# Mutating a nanobody against a RelE/ParE family toxin

The target is a type II toxin-antitoxin system RelE/ParE family toxin from Myxococcia, possibly a single domain of it.

Target sequence: MNPDAVEFTTSARVELDETLEYIAARNPDAATRLRVAIGATLATLAAPHPRVDGPTARLSTGIPCRQRFVHPVTLYYDRAPGLVLVLHVWHHAREPIAR

Starting nanobody, numbered sequentially along the chain: EVQLVESGGGLVQAGDSLRLSCTASGRTSSIKKVAWFRQAPGKEREFVSVIYLFWLATDYADSVRGRFSISADSAKNTVYLQMNSLKPEDTAVYYCAVSGREILFGRNSDSDFDHWGQGTQVTVSS

Co-folded model of the target and the binder:
Amino acid sequence: MNPDAVEFTTSARVELDETLEYIAARNPDAATRLRVAIGATLATLAAPHPRVDGPTARLSTGIPCRQRFVHPVTLYYDRAPGLVLVLHVWHHAREPIAR
Amino acid sequence: EVQLVESGGGLVQAGDSLRLSCTASGRTSSIKKVAWFRQAPGKEREFVSVIYLFWLATDYADSVRGRFSISADSAKNTVYLQMNSLKPEDTAVYYCAVSGREILFGRNSDSDFDHWGQGTQVTVSS
Repeated sequence: MNPDAVEFTTSARVELDETLEYIAARNPDAATRLRVAIGATLATLAAPHPRVDGPTARLSTGIPCRQRFVHPVTLYYDRAPGLVLVLHVWHHAREPIAR
Repeated sequence: EVQLVESGGGLVQAGDSLRLSCTASGRTSSIKKVAWFRQAPGKEREFVSVIYLFWLATDYADSVRGRFSISADSAKNTVYLQMNSLKPEDTAVYYCAVSGREILFGRNSDSDFDHWGQGTQVTVSS
């Protein structure tokens, strides 16, 4: 059984890059650890067995999604057949974008 | 436009090692993943290995897992495939391919890749 593909929306990718750059400016090793941790989490979400999804959430726009915390960020994503689409990467020092 | 050049192929004996190189030129900043595929005579081209440059993640076909290792040297715009414990069934033309789309995991089929090298022959005798 093939793993699901994982993709990022444009906004999620920009948010990811901005967050990693912010952390790297202060602690390059922490940025690397976060990048690796996010990658590992995405692999878990892609895995067909066991299928492990995070809790449901709703974006401030009203769009339903799922979330997964990878300290210090939360990944907001949607699952479709064969695809995990990352909608937002939210750093906890910011205003919440979901409830 | 991205151009890819594979090198490092050759004739070796079973159990030997080879290291293939794939060097990219042109608009290389858009490359998100690099894969190796291979095609033996009379067979369909098959996935061998992939590296996701941003994530520093790798994956391998089951037939090569534990024997082959993919790595990247961003300063040289080059991806390597270290092939250890080579077997006659590894005989094939090896192609590198790149994608500018950040699609992680999944099948890594031919259609996922935008640009292809010309291939380098690897022949493993018994």

All structures and effects on binding here are computed, not measured, and reflect how a structure prediction model judges each interface.

## Round 1: G106R

What happens when arginine replaces G106, a glycine in the binder's CDR3 loop that only grazes target residues P3, D4 and A5?

The mutation is expected to reduce affinity sharply, so the starting design remains the current lead. The arginine does rest against the target's A5, but that contact evidently counts for little. Glycine allows backbone shapes and close approaches that other residues do not, and the loop may depend on this.

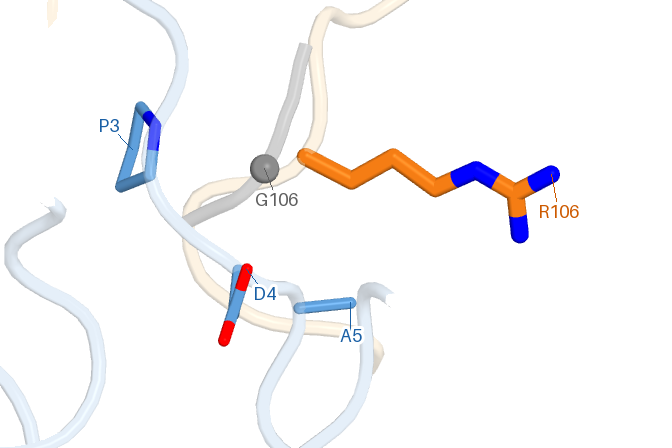
Close-up of G106R beside target residues P3, D4 and A5, with the old side chain in gray, the new one in orange and the target in blue. These views use one predicted model apiece and draw its polar contacts as dashes; the description keeps to bonds found in a majority of the models.

## Round 2: R107E

The binder's R107, also in CDR3, lies against the target's N2. What does reversing its charge do?

Predicted affinity is essentially unchanged, and the current lead keeps R107. Glutamate touches N2 just as arginine does. Asparagine is uncharged, which may be why either partner serves.

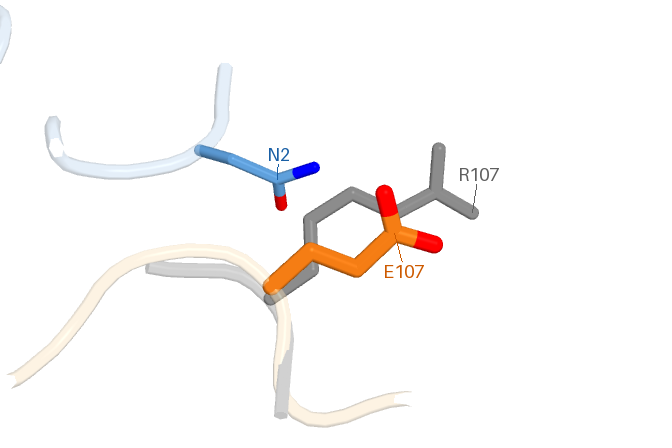
Close-up of R107E with target residue N2.

## Round 3: L104F

In CDR3, the binder's L104 contacts the target's V6, a strand residue, and the two share a backbone hydrogen bond. How does phenylalanine fare here?

It is expected to reduce affinity and is not kept. F104 preserves both interactions with V6 and also reaches the target's L42, but the binder's neighboring F105 loses touch with the target's P3. The ring may nudge its neighbor aside, although this exchange of contacts does not clearly explain the result.

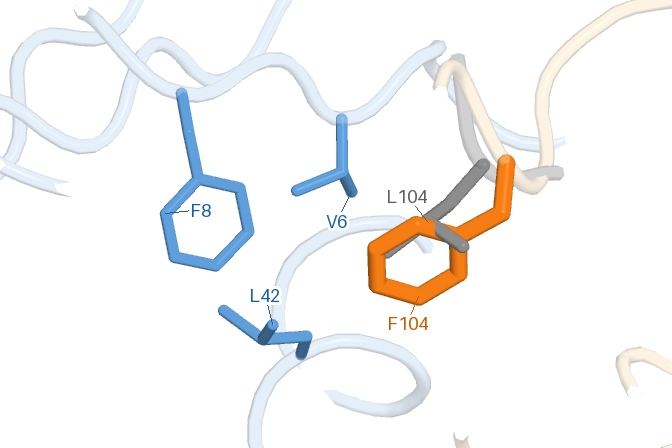
Close-up of L104F with target residues V6, F8 and L42.

## Round 4: D112E

The binder's D112 sits farther along CDR3 and has no stable contact with the target. What comes of lengthening it by one carbon?

D112E is expected to enhance affinity, and this design becomes the current lead. E112 also stays clear of the target, so contacts offer no explanation. An indirect effect on the shape of the loop is possible.

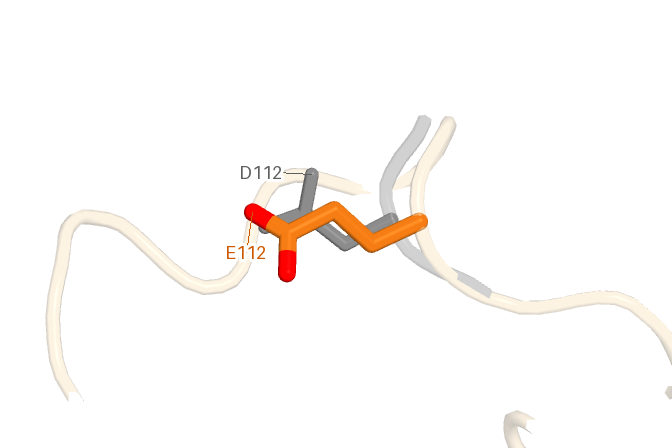
Close-up of D112E, with no target residue near enough to be drawn.

## Round 5: Y52R + L56G + A57L + G106R

In the binder's CDR2 loop, Y52 and A57 make no lasting target contact, while L56 brushes the target's R35. What if all three change along with G106, which skims the target's P3, D4 and A5?

A large reduction in affinity is expected, and the current lead stands. The binder can no longer be placed reliably, so there are no new contacts to interpret. G106R is unfavorable alone and could account for the result, leaving the effects of the CDR2 mutations unknown.

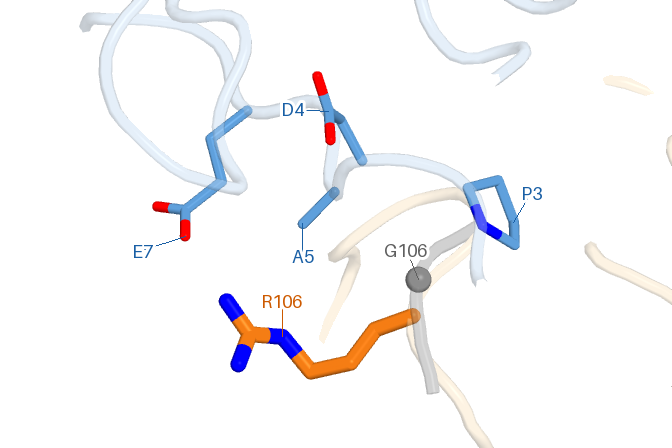
Close-up of G106R with target residues P3, D4, A5 and E7.

## Round 6: F54Y + I103F

The binder's F54, in CDR2, nestles against the target's helical residues R13, L16, L20 and R35, with a backbone hydrogen bond to R35. In CDR3, I103 leans on the target's E7. How do larger side chains do at both sites?

Together they are expected to reduce affinity greatly, and neither is adopted. F103 still meets E7, and Y54 retains its interactions with R35 but loses R13, L16 and L20. The added hydroxyl may fit poorly beside the leucines, though the two mutations cannot be judged separately.

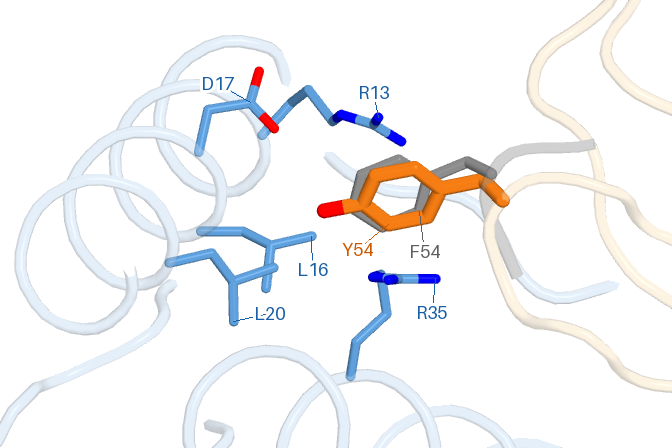
Close-up of F54Y with target residues R13, L16, D17, L20 and R35.

## Round 7: W55F + L56W + A57V + I103T

The binder's W55 occupies a mostly hydrophobic patch formed by the target's F8, L16, R35, I38, G39 and L42. Its neighbor L56 grazes the target's R35, A57 has no regular partner, and I103 rests on the target's E7. What follows from changing all four?

The combination is expected to enhance affinity, and all four mutations enter the current lead. F55 touches the same residues as the tryptophan, while W56 finds no consistent contact. V57 now reaches the target's G39, and T103 adds a hydrogen bond to E7 while still lying against it.

A hydroxyl is a natural partner for glutamate, and the absence of a side chain on G39 leaves room for valine. Either could contribute, but no single mutation can be given the credit.

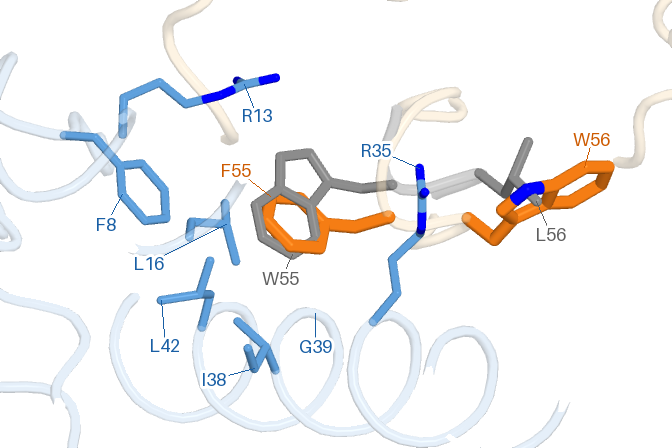
Close-up of W55F and L56W with target residues F8, R13, L16, R35, I38, G39 and L42.

## Round 8: F105S

The ring of the binder's F105 sits among the target's P3, V6, L42, A43 and A46. What is the effect of a small, polar serine in its place?

Expected affinity falls steeply, so F105 stays. The model finds no dependable arrangement for the complex. Serine is probably too small and polar to cover this nonpolar surface, which suggests that the ring is an anchor.

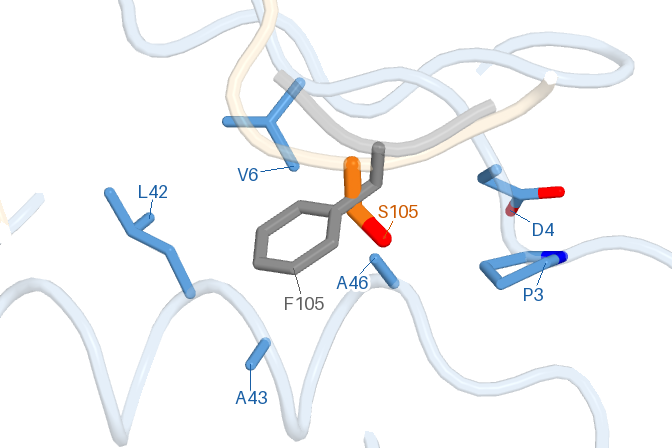
Close-up of F105S with target residues P3, D4, V6, L42, A43 and A46.

## Round 9: F55Y + G106N

In the current lead, F55 fills the patch around the target's F8, L16, I38 and L42, and G106 now forms a backbone hydrogen bond with the target's D4. How does the interface respond to more polar residues at both positions?

The pair is expected to reduce affinity by a wide margin and is set aside. The binder's placement becomes uncertain. Tyrosine could bury a hydroxyl among nonpolar groups, and asparagine could disturb the loop near D4, but this round cannot separate those possibilities.

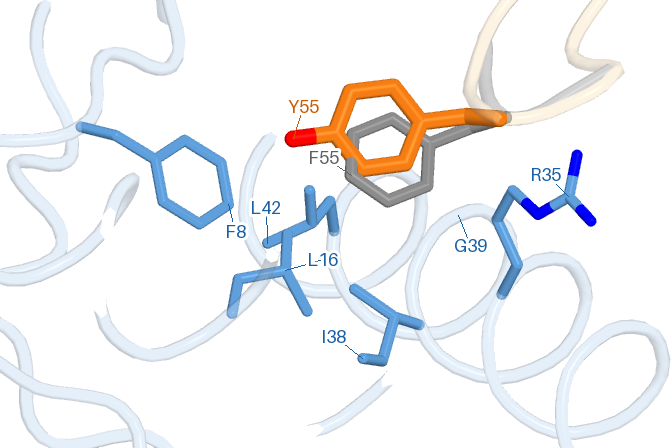
Close-up of F55Y with target residues F8, L16, R35, I38, G39 and L42.

## Round 10: F54L + D59E + L104V + G106D

The binder's F54 contacts the target's R13, L16, L20 and R35, and D59, also in CDR2, lightly touches the target's P3. The backbones of L104 and G106 bond to the target's V6 and D4, respectively. What do these four mutations do together?

They are expected to reduce affinity severely, and none is carried forward. No trustworthy binding geometry emerges. G106D is one suspect, since it removes the glycine and brings a negative charge near the target's D4, but the smaller side chains at 54 and 104 could also matter.

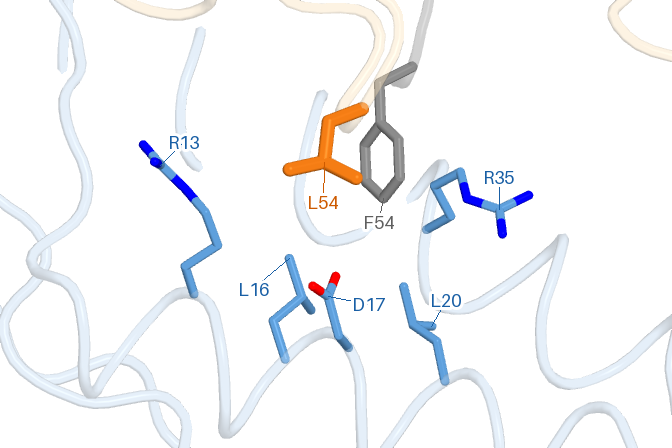
Close-up of F54L with target residues R13, L16, D17, L20 and R35.

## Round 11: F54L + L104R

What if leucine replaces the binder's F54, beside the target's L16 and L20, while arginine replaces L104, which lies on the target's V6?

Again the prediction is much weaker binding, with no well-defined complex, and the current lead holds. Arginine would bring a charge into largely nonpolar surroundings, and leucine may fit the site at 54 less well than a flat ring. F54L appears in both this round and the previous one, but its effect alone is unknown.

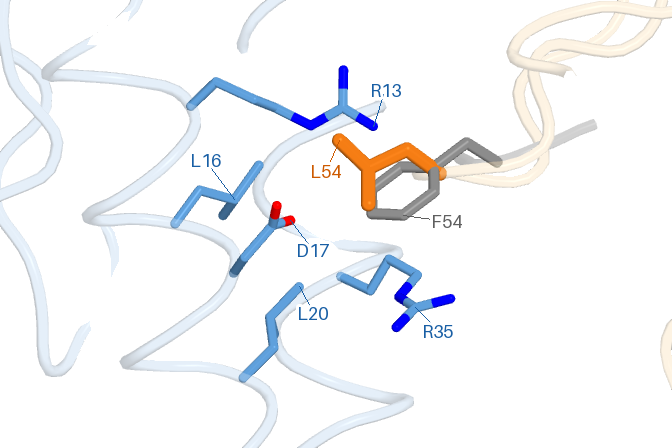
Close-up of F54L with target residues R13, L16, D17, L20 and R35.

## Round 12: G106I

The binder's G106 pairs with the target's D4 through the backbone. How does a branched, hydrophobic residue compare?

G106I is expected to reduce affinity drastically, so glycine remains. I106 loses the hydrogen bond and makes no other stable contact. Nearby, the binder's R107 leaves the target's N2, and L104 gains contact with the target's L42. With arginine and isoleucine each unfavorable alone, the likely issue is having a bulky side chain here at all.

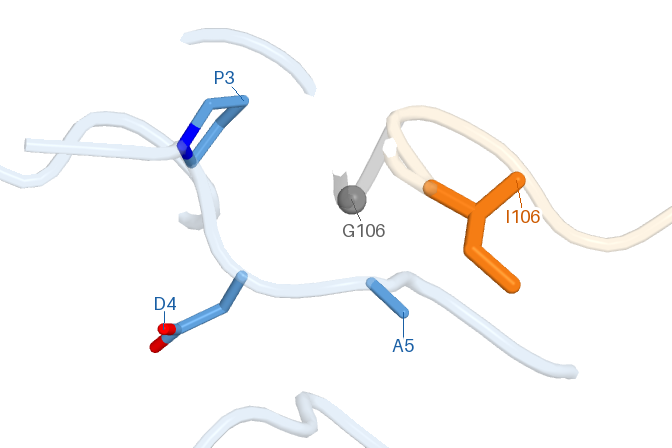
Close-up of G106I with target residues P3, D4 and A5.

## Round 13: R107E

The binder's R107 still touches the target's N2. What does the charge reversal do now that surrounding residues have changed?

No appreciable change in affinity is expected, and R107 is retained. Glutamate only brushes N2 this time. Similar outcomes in two backgrounds suggest that neither the charge nor this contact matters much.

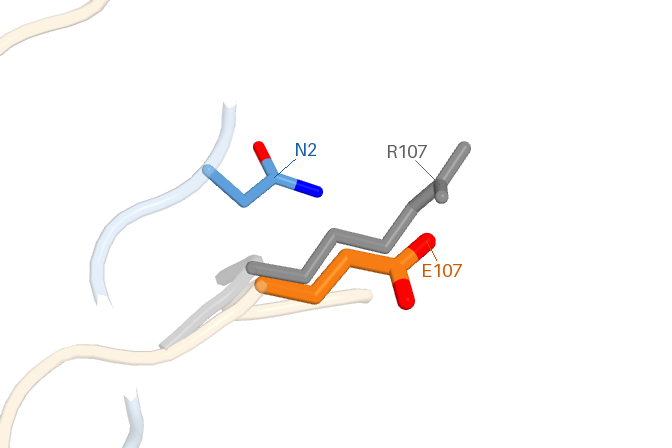
Close-up of R107E with target residue N2.

## Round 14: F54M + D59E

What happens when flexible methionine replaces the binder's F54, next to the target's R13, L16, L20 and R35, and glutamate replaces D59, at the fringe of the target's P3?

Expected affinity stays about level, and the current lead is unchanged. M54 touches R13 and makes a backbone hydrogen bond to R35, but gives up L16 and L20. E59 remains marginal, and the binder's K32 comes close to the like-charged R13 of the target.

Methionine may adapt to the site in a way a rigid ring cannot, or D59E may offset a loss. Either way, losing the leucine contacts does not always lower predicted affinity.

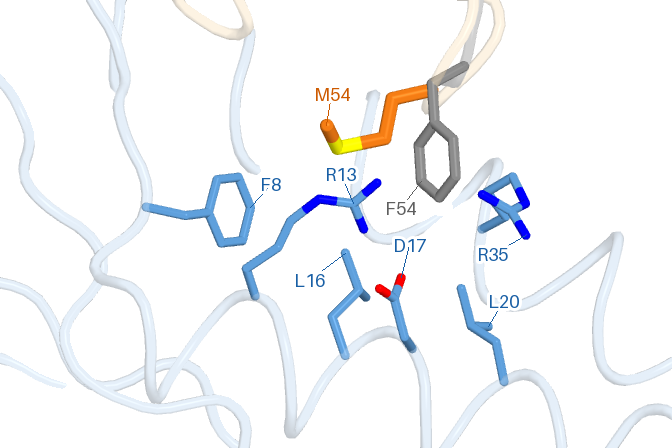
Close-up of F54M with target residues F8, R13, L16, D17, L20 and R35.

## Round 15: F54W

How does tryptophan, as the only mutation, suit the space that the binder's F54 occupies among the target's R13, L16, L20 and R35?

A major reduction in affinity is expected, and F54 is kept. W54 contacts L16, L20 and R35 and forms a backbone hydrogen bond to R35, but loses R13. The binder's E102 also loses its salt bridge to R13, and F55 no longer touches R35. The larger ring probably crowds the site and unsettles these neighboring interactions.

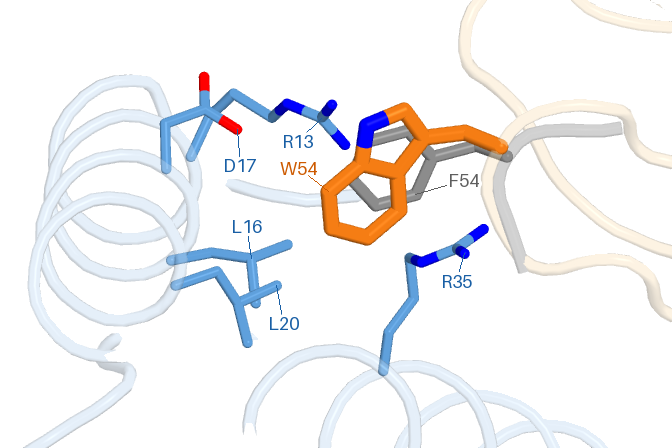
Close-up of F54W with target residues R13, L16, D17, L20 and R35.

## Round 16: V57L + L104Y

The binder's V57 rests on the target's G39, while L104 meets the target's V6 through both close contact and a backbone hydrogen bond. What results from enlarging both?

These mutations are expected to enhance affinity, and both join the current lead. L57 stays on G39. Y104 keeps the hydrogen bond to V6, but now lies against the target's F8 and L42. Elsewhere in the binder, E102 sits more snugly against the target's R13 and K32 approaches that same arginine, while F105 loses V6 and R107 loses N2.

The tyrosine's contact with F8 may help, since phenylalanine in round 3 reaches L42 without engaging F8. However, that round has a different background, and V57L could be responsible for some or all of the gain.

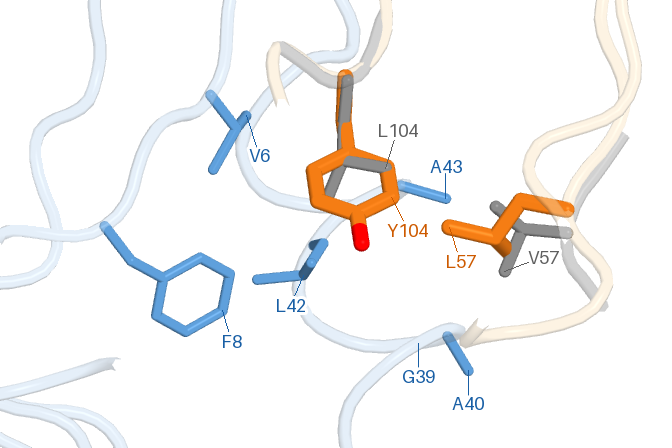
Close-up of L104Y and V57L with target residues V6, F8, G39, A40, L42 and A43.

## The resulting design

The design from round 16 is the best overall, with a confidently modelled interface and much higher predicted affinity than the start. It carries W55F + L56W + A57L + I103T + L104Y + D112E. In this complex, the binder's W56 also settles against the target's T32, R35 and V36, contacts it lacks when first introduced.

Final sequence: EVQLVESGGGLVQAGDSLRLSCTASGRTSSIKKVAWFRQAPGKEREFVSVIYLFFWLTDYADSVRGRFSISADSAKNTVYLQMNSLKPEDTAVYYCAVSGRETYFGRNSDSEFDHWGQGTQVTVSS

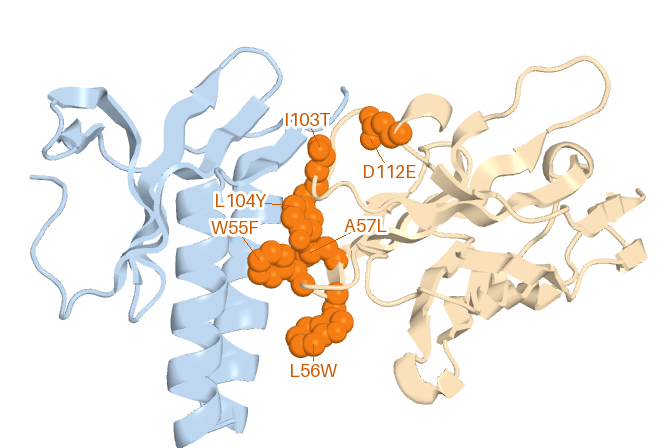
The whole final complex, with the target in pale blue, the binder in pale orange and side chains that differ from the start as orange spheres.

## What this target wants from a binder

The predictions favor hydrophobic anchors from two loops. In CDR2, phenylalanine at 54 fits among the target's R13, L16, L20 and R35, and phenylalanine at 55 fills the patch around F8, I38 and L42. In CDR3, F105 covers the target's P3, L42, A43 and A46. Binder residues W56, L57 and Y104 extend this coverage, though each arrives alongside other mutations.

The favored design also has well-matched polar contacts: backbone hydrogen bonds from binder positions 54, 104 and 106 to the target's R35, V6 and D4, a hydrogen bond from T103 to the target's E7, and a salt bridge from E102 to the target's R13. Glutamate is preferred to aspartate at binder position 112 for reasons the contacts do not reveal, while 107 accepts either charge.

The predictions argue most clearly against replacing the binder's G106, shrinking F105 to serine or enlarging F54 to tryptophan. Phenylalanine at 104 is also disfavored, though less strongly. Tyrosine at 54 or 55, leucine at 54, and arginine or valine at 104 appear only in unfavorable combinations, so the case against each is less certain.